Our target is an SGNH hydrolase-type esterase domain-containing protein, and the chain we work with may be just one domain of it.

Target sequence: MRILFVGDSMTIGAAGDHTWRYRMWQHLTRTLPDGTVHVVGPRTALHEDSHRYADPGFPAHARAHLAGWGEGWLHMAPLIGRVVAEHDADTLLVSLGLIDLGFYTGPEETLANVEAFLARARAANPTLRAVLLPVIPNVRAASDPAFAAACAHFNTLLAKTVAEHAEPRSPLLLASAPEDWSPERDTYDGTHPSPEGEHRIAAAFADALHQAWAVGGPYRFTPVC

The site combines helices and loops. The target's Leu74, Ile99, Phe103 and Tyr104 offer nonpolar surface, while its Glu71, Glu109, Arg140, Asp144 and Asp189 supply charges. Against it we place a helical minibinder of 93 residues.

Starting binder sequence: EDVESVSDLFRFIFRQLHKFFGIEEFQKLFREFAREADLDDPREAFKKLLEKFAEKNDSFKPFAKESLSLVPYISEEDLEFFFQNFFGFGKRR

The two are predicted to dock like this:
């Protein structure tokens, strides 16, 4: 299983972060046989080309991703086909949309970029599997009702698109939004994941993989490395 | 264009920037300019960013003027959120 993490600032992380990619790697290596999981992608650094992950034991080969600060579906759709082909990615774990909705495109145009992303990824690998995470609104949603409505509208459209574009040979899943998301507990600044938020994001993907495809096990919030 | 929210203001400004610079050059230049920004005054920092883009492309100047006229309608909190989420600048916990 060749996993490509695709995301924005919530996925790439910054110097001093573990990242939810690390939490997911720990989970998959704990719940799958050795040699089952390969993390792939063209980037390995945190934001600003940092390599200072909070756990220096996070292996270099597991740090691969396609994520960037300030990037959305708009930016990733033109890149994904080449990245899937060059890295032989077969399983995408995708968390995008906050940047699109906040700064670039409304819900319907953002969804059109989702569709372009999926079409290009599948053209590169016709048996590709993907798990998509709904947008997790940040603290701006509390003070900007139009932004909150845009996130909710996009998430409704995303759920419909996942159901409509699911194919037996190229499965798609919508992960459940993380339960009881609390910006105070789950973020360090109202947007970006704290250690607790990293676990909740990883749990959403891990539970989707387990429940739908029998990949790994149920996610466990444990302080195991 | 109809402007119904702060997100619409950002989308208007960034559509113009992408039109004149493209996505890749925009991101490169924006990161370059933002590193020099004084984030103690995020409204002035954002205005200076737009002015620096206008210096790079004469054809963008009329649209930079229009974009600058919208900045007073963007709160400092929204501009702090923008710098934090777009560039990784601003407050860390």
């Amino acid at each position: 299983m060749r996993i490509l993490f695709v995301g924005d600032s919530m996925t790439i992380g910054a110097a001093g972060d573990h990242t939810w990619r690390y939490r997911m790697w720990q989970h998959l290596t704990r719940t799958l046989p050795d040699g089952t999981v390969h993390v792939v992608g063209p980037r390995t650094a945190l934001h600003e080309d940092s390599h200072r992950y909070a756990d220096p034991g996070f292996p270099a080969h597991a740090r691969a991703h396609l994520a960037g600060w300030g990037e959305g579906w708009l930016h990733m759709a033109p890149l994904i086909g080449r990245v899937v082909a060059e890295h032989d990615a077969d399983t995408l774990l995708v968390s995008l949309g906050l940047i699109d909705l906040g700064f670039y495109t409304g819900p319907e145009e953002t969804l059109a970029n989702v569709e372009a992303f999926l079409a290009r990824a599948r053209a590169a690998n016709p048996t590709l599997r993907a798990v998509l995470l709904p947008v997790i609104p940040n603290v701006r949603a509390a003070s900007d009702p139009a932004f909150a409505a845009a996130c909710a509208h996009f998430n409704t459209l995303l759920a419909k698109t996942v159901a409509e574009h699911a194919e037996p040979r190229s499965p798609l899943l919508l992960a459940s939004a993380p339960e009881d998301w609390s910006p105070e507990r789950d973020t360090y600044d109202g947007t970006h994941p704290s250690p607790e938020g990293e676990h909740r994001i990883a749990a959403a993907f891990a539970d989707a993989l387990h429940q739908a495809w029998a990949v790994g096990g149920p996610y466990r919030f444990t302080p195991v490395c | 264009e109809d402007v119904e929210s702060v997100s619409d203001l950002f989308r208007f400004i960034f559509r113009q920037l992408h039109k004149f610079f493209g996505i890749e050059e925009f991101q490169k230049l924006f990161r370059e300019f933002a590193r020099e920004a004084d984030l103690d005054d995020p409204r002035e920092a954002f205005k200076k960013l737009l002015e620096k883009f206008a210096e790079k492309n004469d054809s963008f100047k009329p649209f930079a003027k229009e974009s600058l006229s919208l900045v007073p309608y963007i709160s400092e909190e929204d501009l702090e959120f923008f710098f934090q989420n777009f560039f990784g600048f601003g407050k860390r916990r």

Every structure and every effect on binding here is computed by a model that predicts complexes and rates their interfaces; none is measured. Each variant is made from the best design so far, which we call the template, and is compared with it.

## Variant 1: position 23

We begin with Ile23 to Glu, in the binder's second helix. The isoleucine only grazes the target's Leu74 and His75.

This variant is predicted to bind more weakly, and we keep the starting design. The model cannot place the binder reliably, so we have no new contacts to inspect. Putting a charge beside a leucine may be costly, but the old contact is too faint to make that a firm explanation.

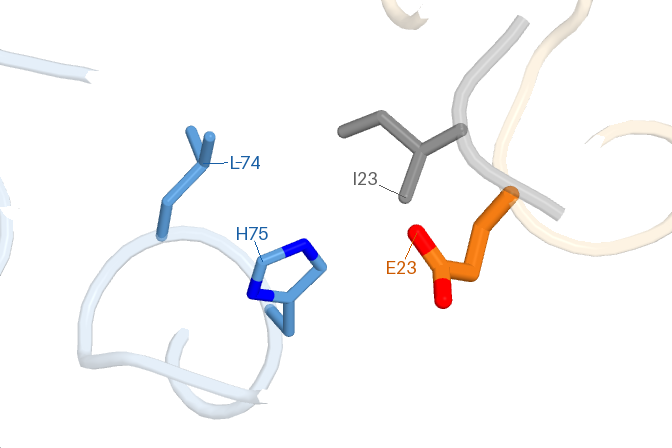
Ile23 to Glu near the target's Leu74 and His75, with the old side chain in gray, the new one in orange and target residues in blue. Only one of the repeated predictions is pictured each time, with dashes for its possible hydrogen bonds; the text goes by what most predictions agree on, which may be fewer bonds.

## Variant 2: positions 5 and 86

Here two mutations come together, Ser5 to Ala and Phe86 to Ile. Ser5, in a binder loop, brushes the target's Ala146. Phe86, in the fifth helix, rests against the target's Phe103 and Tyr104.

The calculation sees essentially no difference, so neither is kept. Ala5 remains marginal. Ile86 holds both aromatic partners and adds the target's Ile99, while the binder's Phe14 loses touch with the target's Phe103. These changes may offset each other, and they suggest that position 86 can do without a ring.

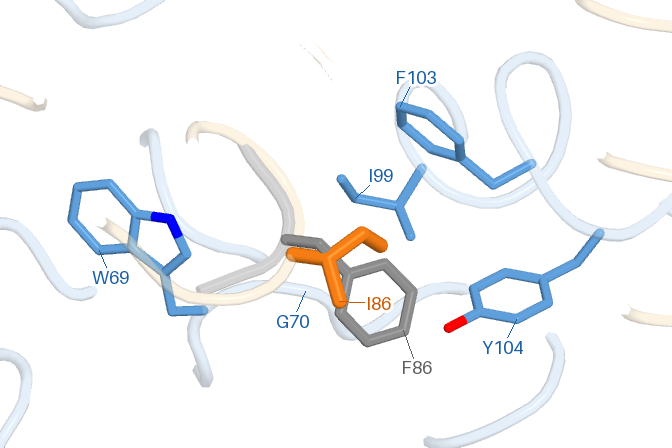
Phe86 to Ile, shown with the target's Trp69, Gly70, Ile99, Phe103 and Tyr104.

## Variant 3: position 78

Now take Asp78 to Thr, in the binder's fifth helix. The aspartate lies just within reach of the target's Arg140.

The result is a predicted loss, and the template stands. No trustworthy arrangement of the complex emerges. Charges attract over a distance, so the aspartate may help near the arginine even without a close contact. Threonine, branched close to the backbone, could also suit the helix less well.

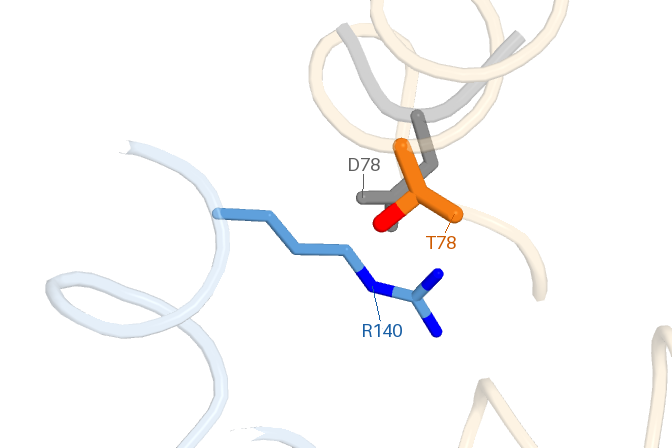
Asp78 to Thr beside the target's Arg140.

## Variant 4: position 18

In the binder's first helix we try His18 to Arg. The histidine sits against the target's Leu74 and Tyr104.

This mutation is predicted to strengthen binding, and the variant becomes our template. Arginine keeps the same partners, and the binder's Phe26 now meets the target's Tyr104 as well. Arginine's long chain and flat, charged tip can lie well along an aromatic ring. Its charge may also suit a neighborhood that includes the target's Glu109.

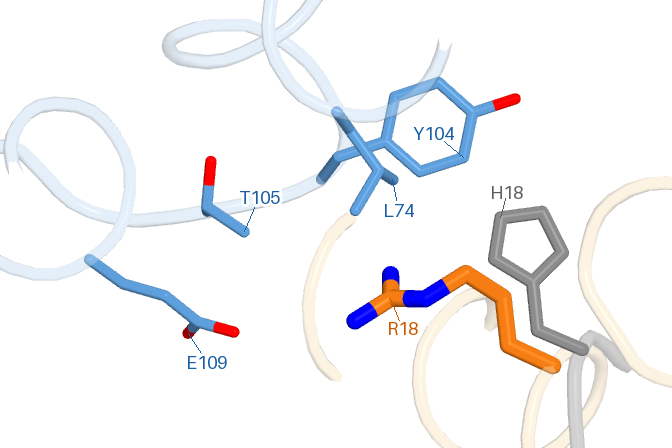
His18 to Arg, with the target's Leu74, Tyr104, Thr105 and Glu109.

## Variant 5: position 6

Near the beginning of the same helix comes Val6 to Tyr. The valine makes only glancing contact with the target's Arg140 and Asp144.

The calculation strongly disfavors this variant, and we set it aside. Its binding geometry is too uncertain to read. Tyrosine is much larger than valine, so it may crowd the target or disturb the binder's own fold. A light contact does not necessarily mean there is room to grow.

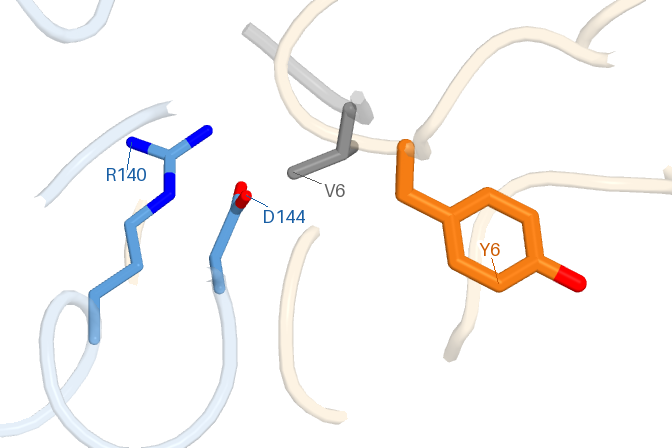
Val6 to Tyr near the target's Arg140 and Asp144.

## Variant 6: position 11

Consider Arg11 to Lys, also in the first helix. The arginine hydrogen bonds to the backbone of the target's Leu101 and lies against its Tyr104 and Thr105.

Predicted binding is about the same, so Arg11 stays. Lysine preserves those interactions and also nestles against the target's Leu101 and Phe103, while the binder's Ser7 loses its hydrogen bond to the target's Arg140. Either long, positive side chain seems able to cross this surface and reach the backbone.

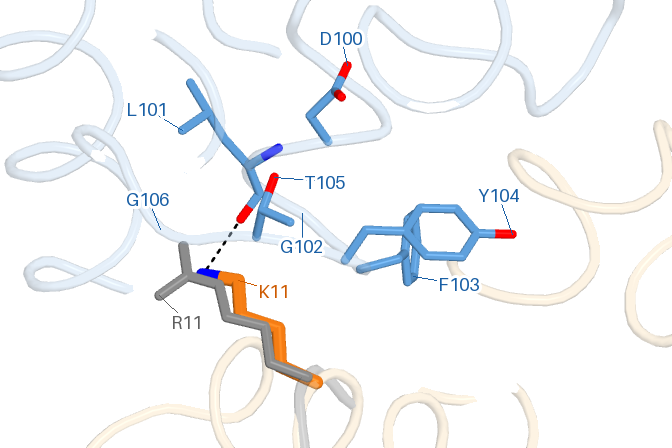
Arg11 to Lys along the target's stretch from Asp100 to Gly106.

## Variant 7: position 84

We return to the fifth helix for Gln84 to Met. The glutamine hydrogen bonds to the target's Asp189 and leans on both Asp189 and His192, while its backbone bonds to the target's Trp69.

The calculation has no real preference, and the template is unchanged. Methionine keeps the backbone bond and still lies against Asp189, but gives up the hydrogen bond to it and the contact with His192. That polar bond appears dispensable, perhaps because water competes for it.

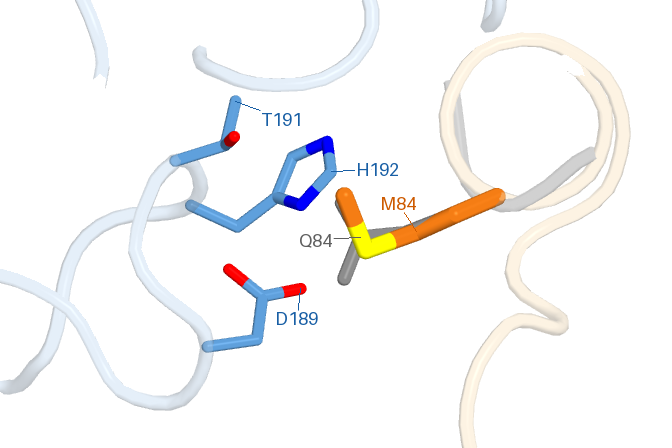
Gln84 to Met, with the target's Asp189, Thr191 and His192.

## Variant 8: positions 31 and 84

This variant pairs Arg31 to Tyr with Gln84 to Met. Arg31, in the binder's second helix, forms a salt bridge with the target's Glu71. Gln84 contacts the target's Trp69, Asp189 and His192, as before.

Together they are predicted to diminish binding, and both are dropped. Tyr31 trades the salt bridge for contact with the target's His47, and Met84 only skims the glutamine's former partners. The binder's Arg18 leaves the target's Tyr104 and pairs with its Glu109, while the binder's Ser5 gains a hydrogen bond to the target's Asp144. Since Met84 alone was neutral, suspicion falls on Tyr31 or on the combination, which seems to shift how the binder sits.

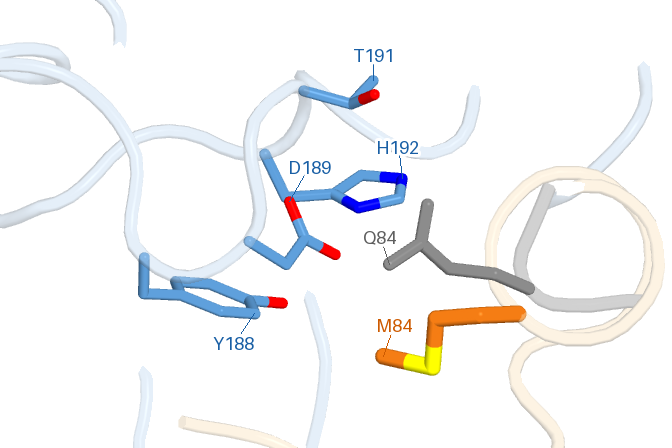
Gln84 to Met, shown with the target's Tyr188, Asp189, Thr191 and His192.

## Variant 9: position 81

Next is Phe81 to Met, in the fifth helix. In the template, this ring only brushes the target's Phe103, Asn138, Arg140 and Thr191.

The prediction hardly moves, so we keep the phenylalanine. Methionine makes similarly faint contact with the target's Asn138, Val139 and Arg140. Neither nonpolar side chain appears to find a snug fit on this largely polar patch.

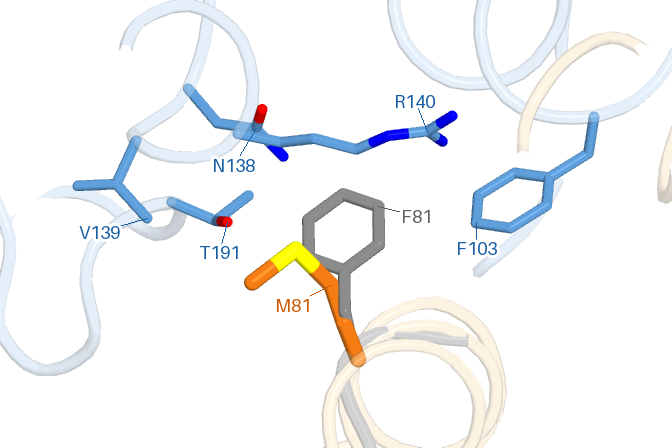
Phe81 to Met among the target's Phe103, Asn138, Val139, Arg140 and Thr191.

## Variant 10: positions 31 and 85

Now we combine Arg31 to Ile with Asn85 to His. Arg31 makes the salt bridge to the target's Glu71. Asn85, in the fifth helix, touches the target's Ile99 and Phe103, and its backbone hydrogen bonds to the target's Trp69 and Gly70.

We get a large predicted loss and carry neither forward. The model finds no convincing way to seat the binder. Isoleucine cannot make the salt bridge, and a rigid histidine ring may fit poorly where the backbone approaches the target so closely. We cannot separate the two effects.

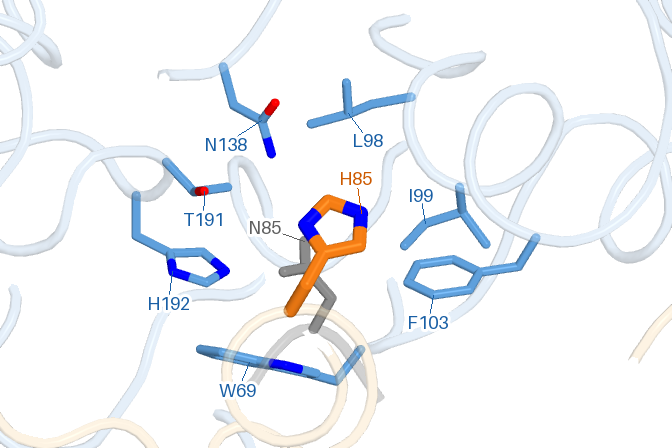
Asn85 to His, with target residues including Trp69, Ile99, Phe103 and Asn138.

## Variant 11: position 10

Back in the first helix, we make Phe10 to Gln. The phenylalanine lies against the target's Phe103.

This variant is predicted to bind far more weakly, so Phe10 stays. No dependable model of the complex results. The likely reason is that a polar amide cannot replace a broad nonpolar ring, which helps bury Phe103 and may also support the binder's fold.

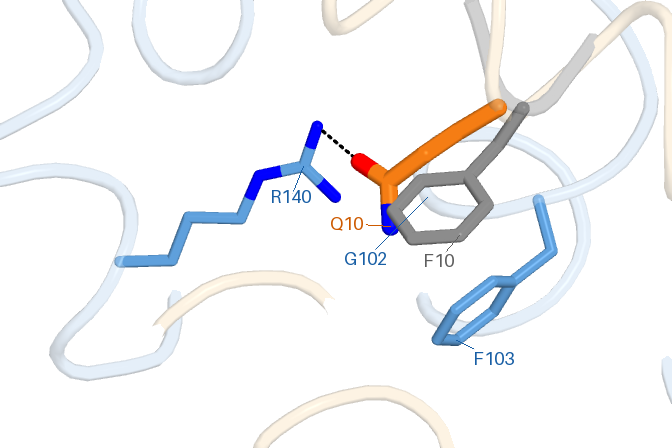
Phe10 to Gln near the target's Gly102, Phe103 and Arg140.

## Variant 12: position 18

Here we reverse a charge with Arg18 to Glu. The arginine rests on the target's Leu74 and Tyr104.

The change is predicted to weaken binding, and the template keeps its arginine. Glutamate hydrogen bonds to the target's His75 and Tyr104 and stays against the tyrosine, but leaves Leu74. The binder's Ile23, Phe26 and Gln27 lose their contacts with the target's Leu74, Tyr104 and His75, respectively. New contacts appear farther off, including a salt bridge from the binder's Arg35 to the target's Glu48. These additions apparently cannot repay the lost packing, and a negative charge near the target's Glu109 may add to the cost.

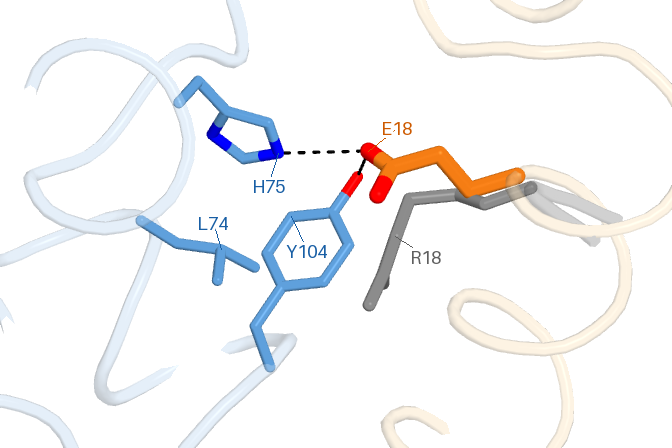
Arg18 to Glu with the target's Leu74, His75 and Tyr104, the old binder overlaid on the new pose.

## Variant 13: positions 7 and 85

This pair is Ser7 to Thr and Asn85 to Glu. Ser7, in the first helix, hydrogen bonds to the target's Arg140. Asn85 meets the target's Ile99 and Phe103, with backbone bonds to its Trp69 and Gly70.

The calculation favors the pair, and both enter the template. Thr7 keeps the bond to Arg140, adds one to the target's Asp144 and fits against its Gly102. Glu85 retains Trp69 and Phe103, lets go of Gly70 and Ile99, and hydrogen bonds to the target's Asn138. Threonine's extra methyl group may improve the fit, and glutamate brings reach and a negative charge near Arg140. Either mutation, or both, could be responsible.

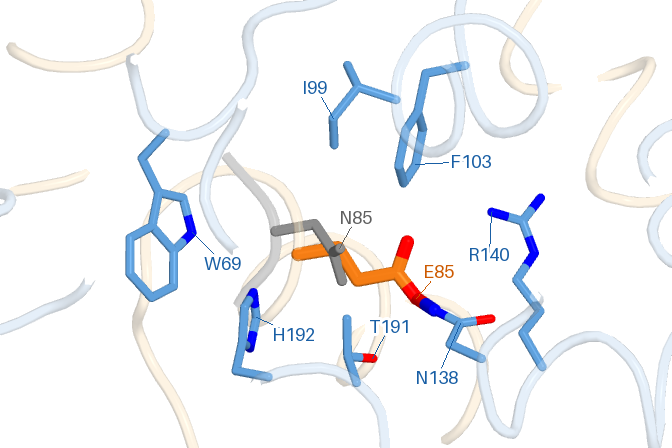
Asn85 to Glu, with target residues including Trp69, Phe103, Asn138 and Arg140.

## Variant 14: position 81

Now comes Phe81 to His. In the current template, the phenylalanine sits against the target's Val139.

This is a predicted gain, and His81 is carried forward. Yet the histidine scarcely reaches Val139. Elsewhere, the binder's Thr7 adds a backbone hydrogen bond to the target's Asp144 and contact with its Phe147, and the binder's Arg35 pairs with the target's Glu48. Meanwhile, the binder's Arg31 loses the target's Glu71, and its Gln84 loses the target's Asp189, so neither pairing looks essential. Histidine's own contacts do not explain the outcome, though a smaller, more polar ring may let the binder settle differently.

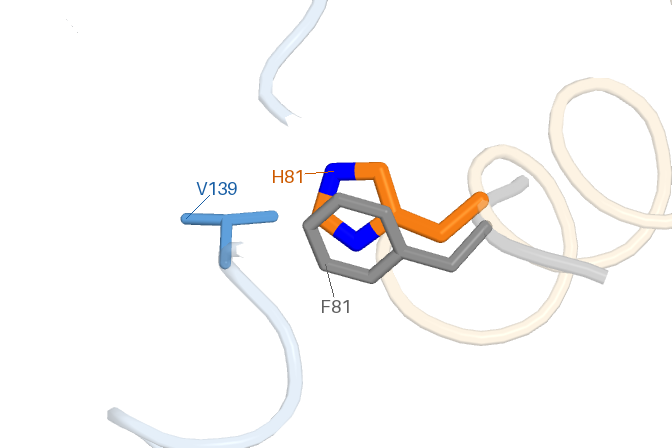
Phe81 to His beside the target's Val139.

## Variant 15: position 86

We turn to Phe86 to Met. The phenylalanine lies against the target's Phe103 and Tyr104.

The mutation is predicted to boost binding, and we keep it. Methionine holds both partners and reaches the target's Ile99. The binder's Arg18 and Gln84 gain hydrogen bonds to the backbones of the target's Tyr104 and Asp189, respectively, and its His81 settles against the target's Arg140. The binder's Phe14 loses the target's Phe103, and the Arg35 salt bridge disappears.

Isoleucine reached the same three residues with no predicted gain, so touching Ile99 is not a sufficient explanation. Methionine's flexible, unbranched chain may fit better, although the two were tested on different templates.

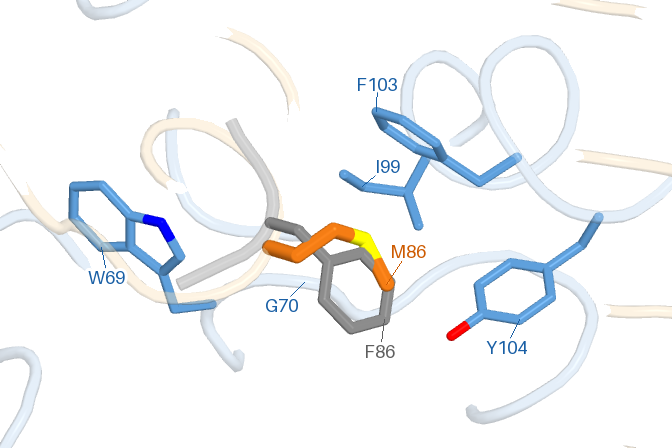
Phe86 to Met, shown with the target's Trp69, Gly70, Ile99, Phe103 and Tyr104.

## The resulting design

That variant is the best overall, carrying Ser7 to Thr, His18 to Arg, Phe81 to His, Asn85 to Glu and Phe86 to Met. It is predicted to bind far more tightly than the starting design, and the model is confident in its interface.

Final binder sequence: EDVESVTDLFRFIFRQLRKFFGIEEFQKLFREFAREADLDDPREAFKKLLEKFAEKNDSFKPFAKESLSLVPYISEEDLEHFFQEMFGFGKRR

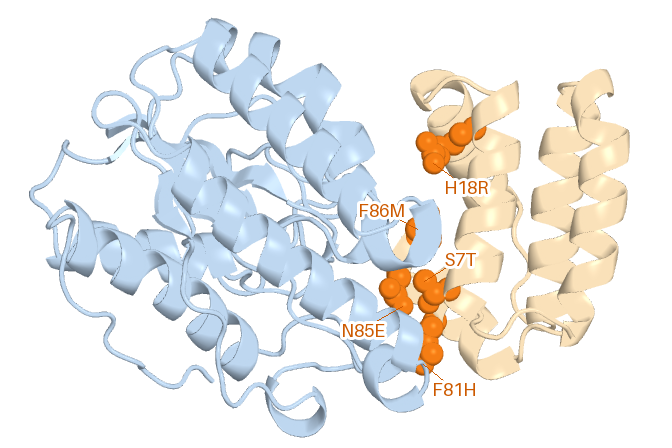
The whole final complex, with the target in pale blue, the binder in pale orange and side chains that differ from the start as orange spheres.

## What this target wants

The predictions favor a binder that covers the target's Phe103 and Tyr104 with nonpolar side chains. Binder phenylalanines 10 and 82 meet Phe103, phenylalanines 14 and 26 meet Tyr104, and a flexible methionine at 86 spans both. Among those phenylalanines, only Phe10 was mutated. Alongside, the predictions favor long, positive side chains: arginine at 18, and arginine or lysine at 11. The binder's Arg15, left untested, pairs with the target's Glu109.

Around the target's Asn138, Arg140 and Asp144, the favored binder residues are polar: histidine at 81, and threonine at 7 together with glutamate at 85, which forms a salt bridge with Arg140 in the final model. The backbone at binder positions 84, 85 and 87 bonds to the target's Trp69 and His47, and position 84 accepts glutamine or methionine.

The calculation argues against glutamine at 10, tyrosine at 6, glutamate at 18 or 23, and threonine at 78. Both variants replacing Arg31 are also disfavored, though each carries a second mutation. Several of these positions hardly touch the target, so a faint contact is no assurance that a residue is free to change.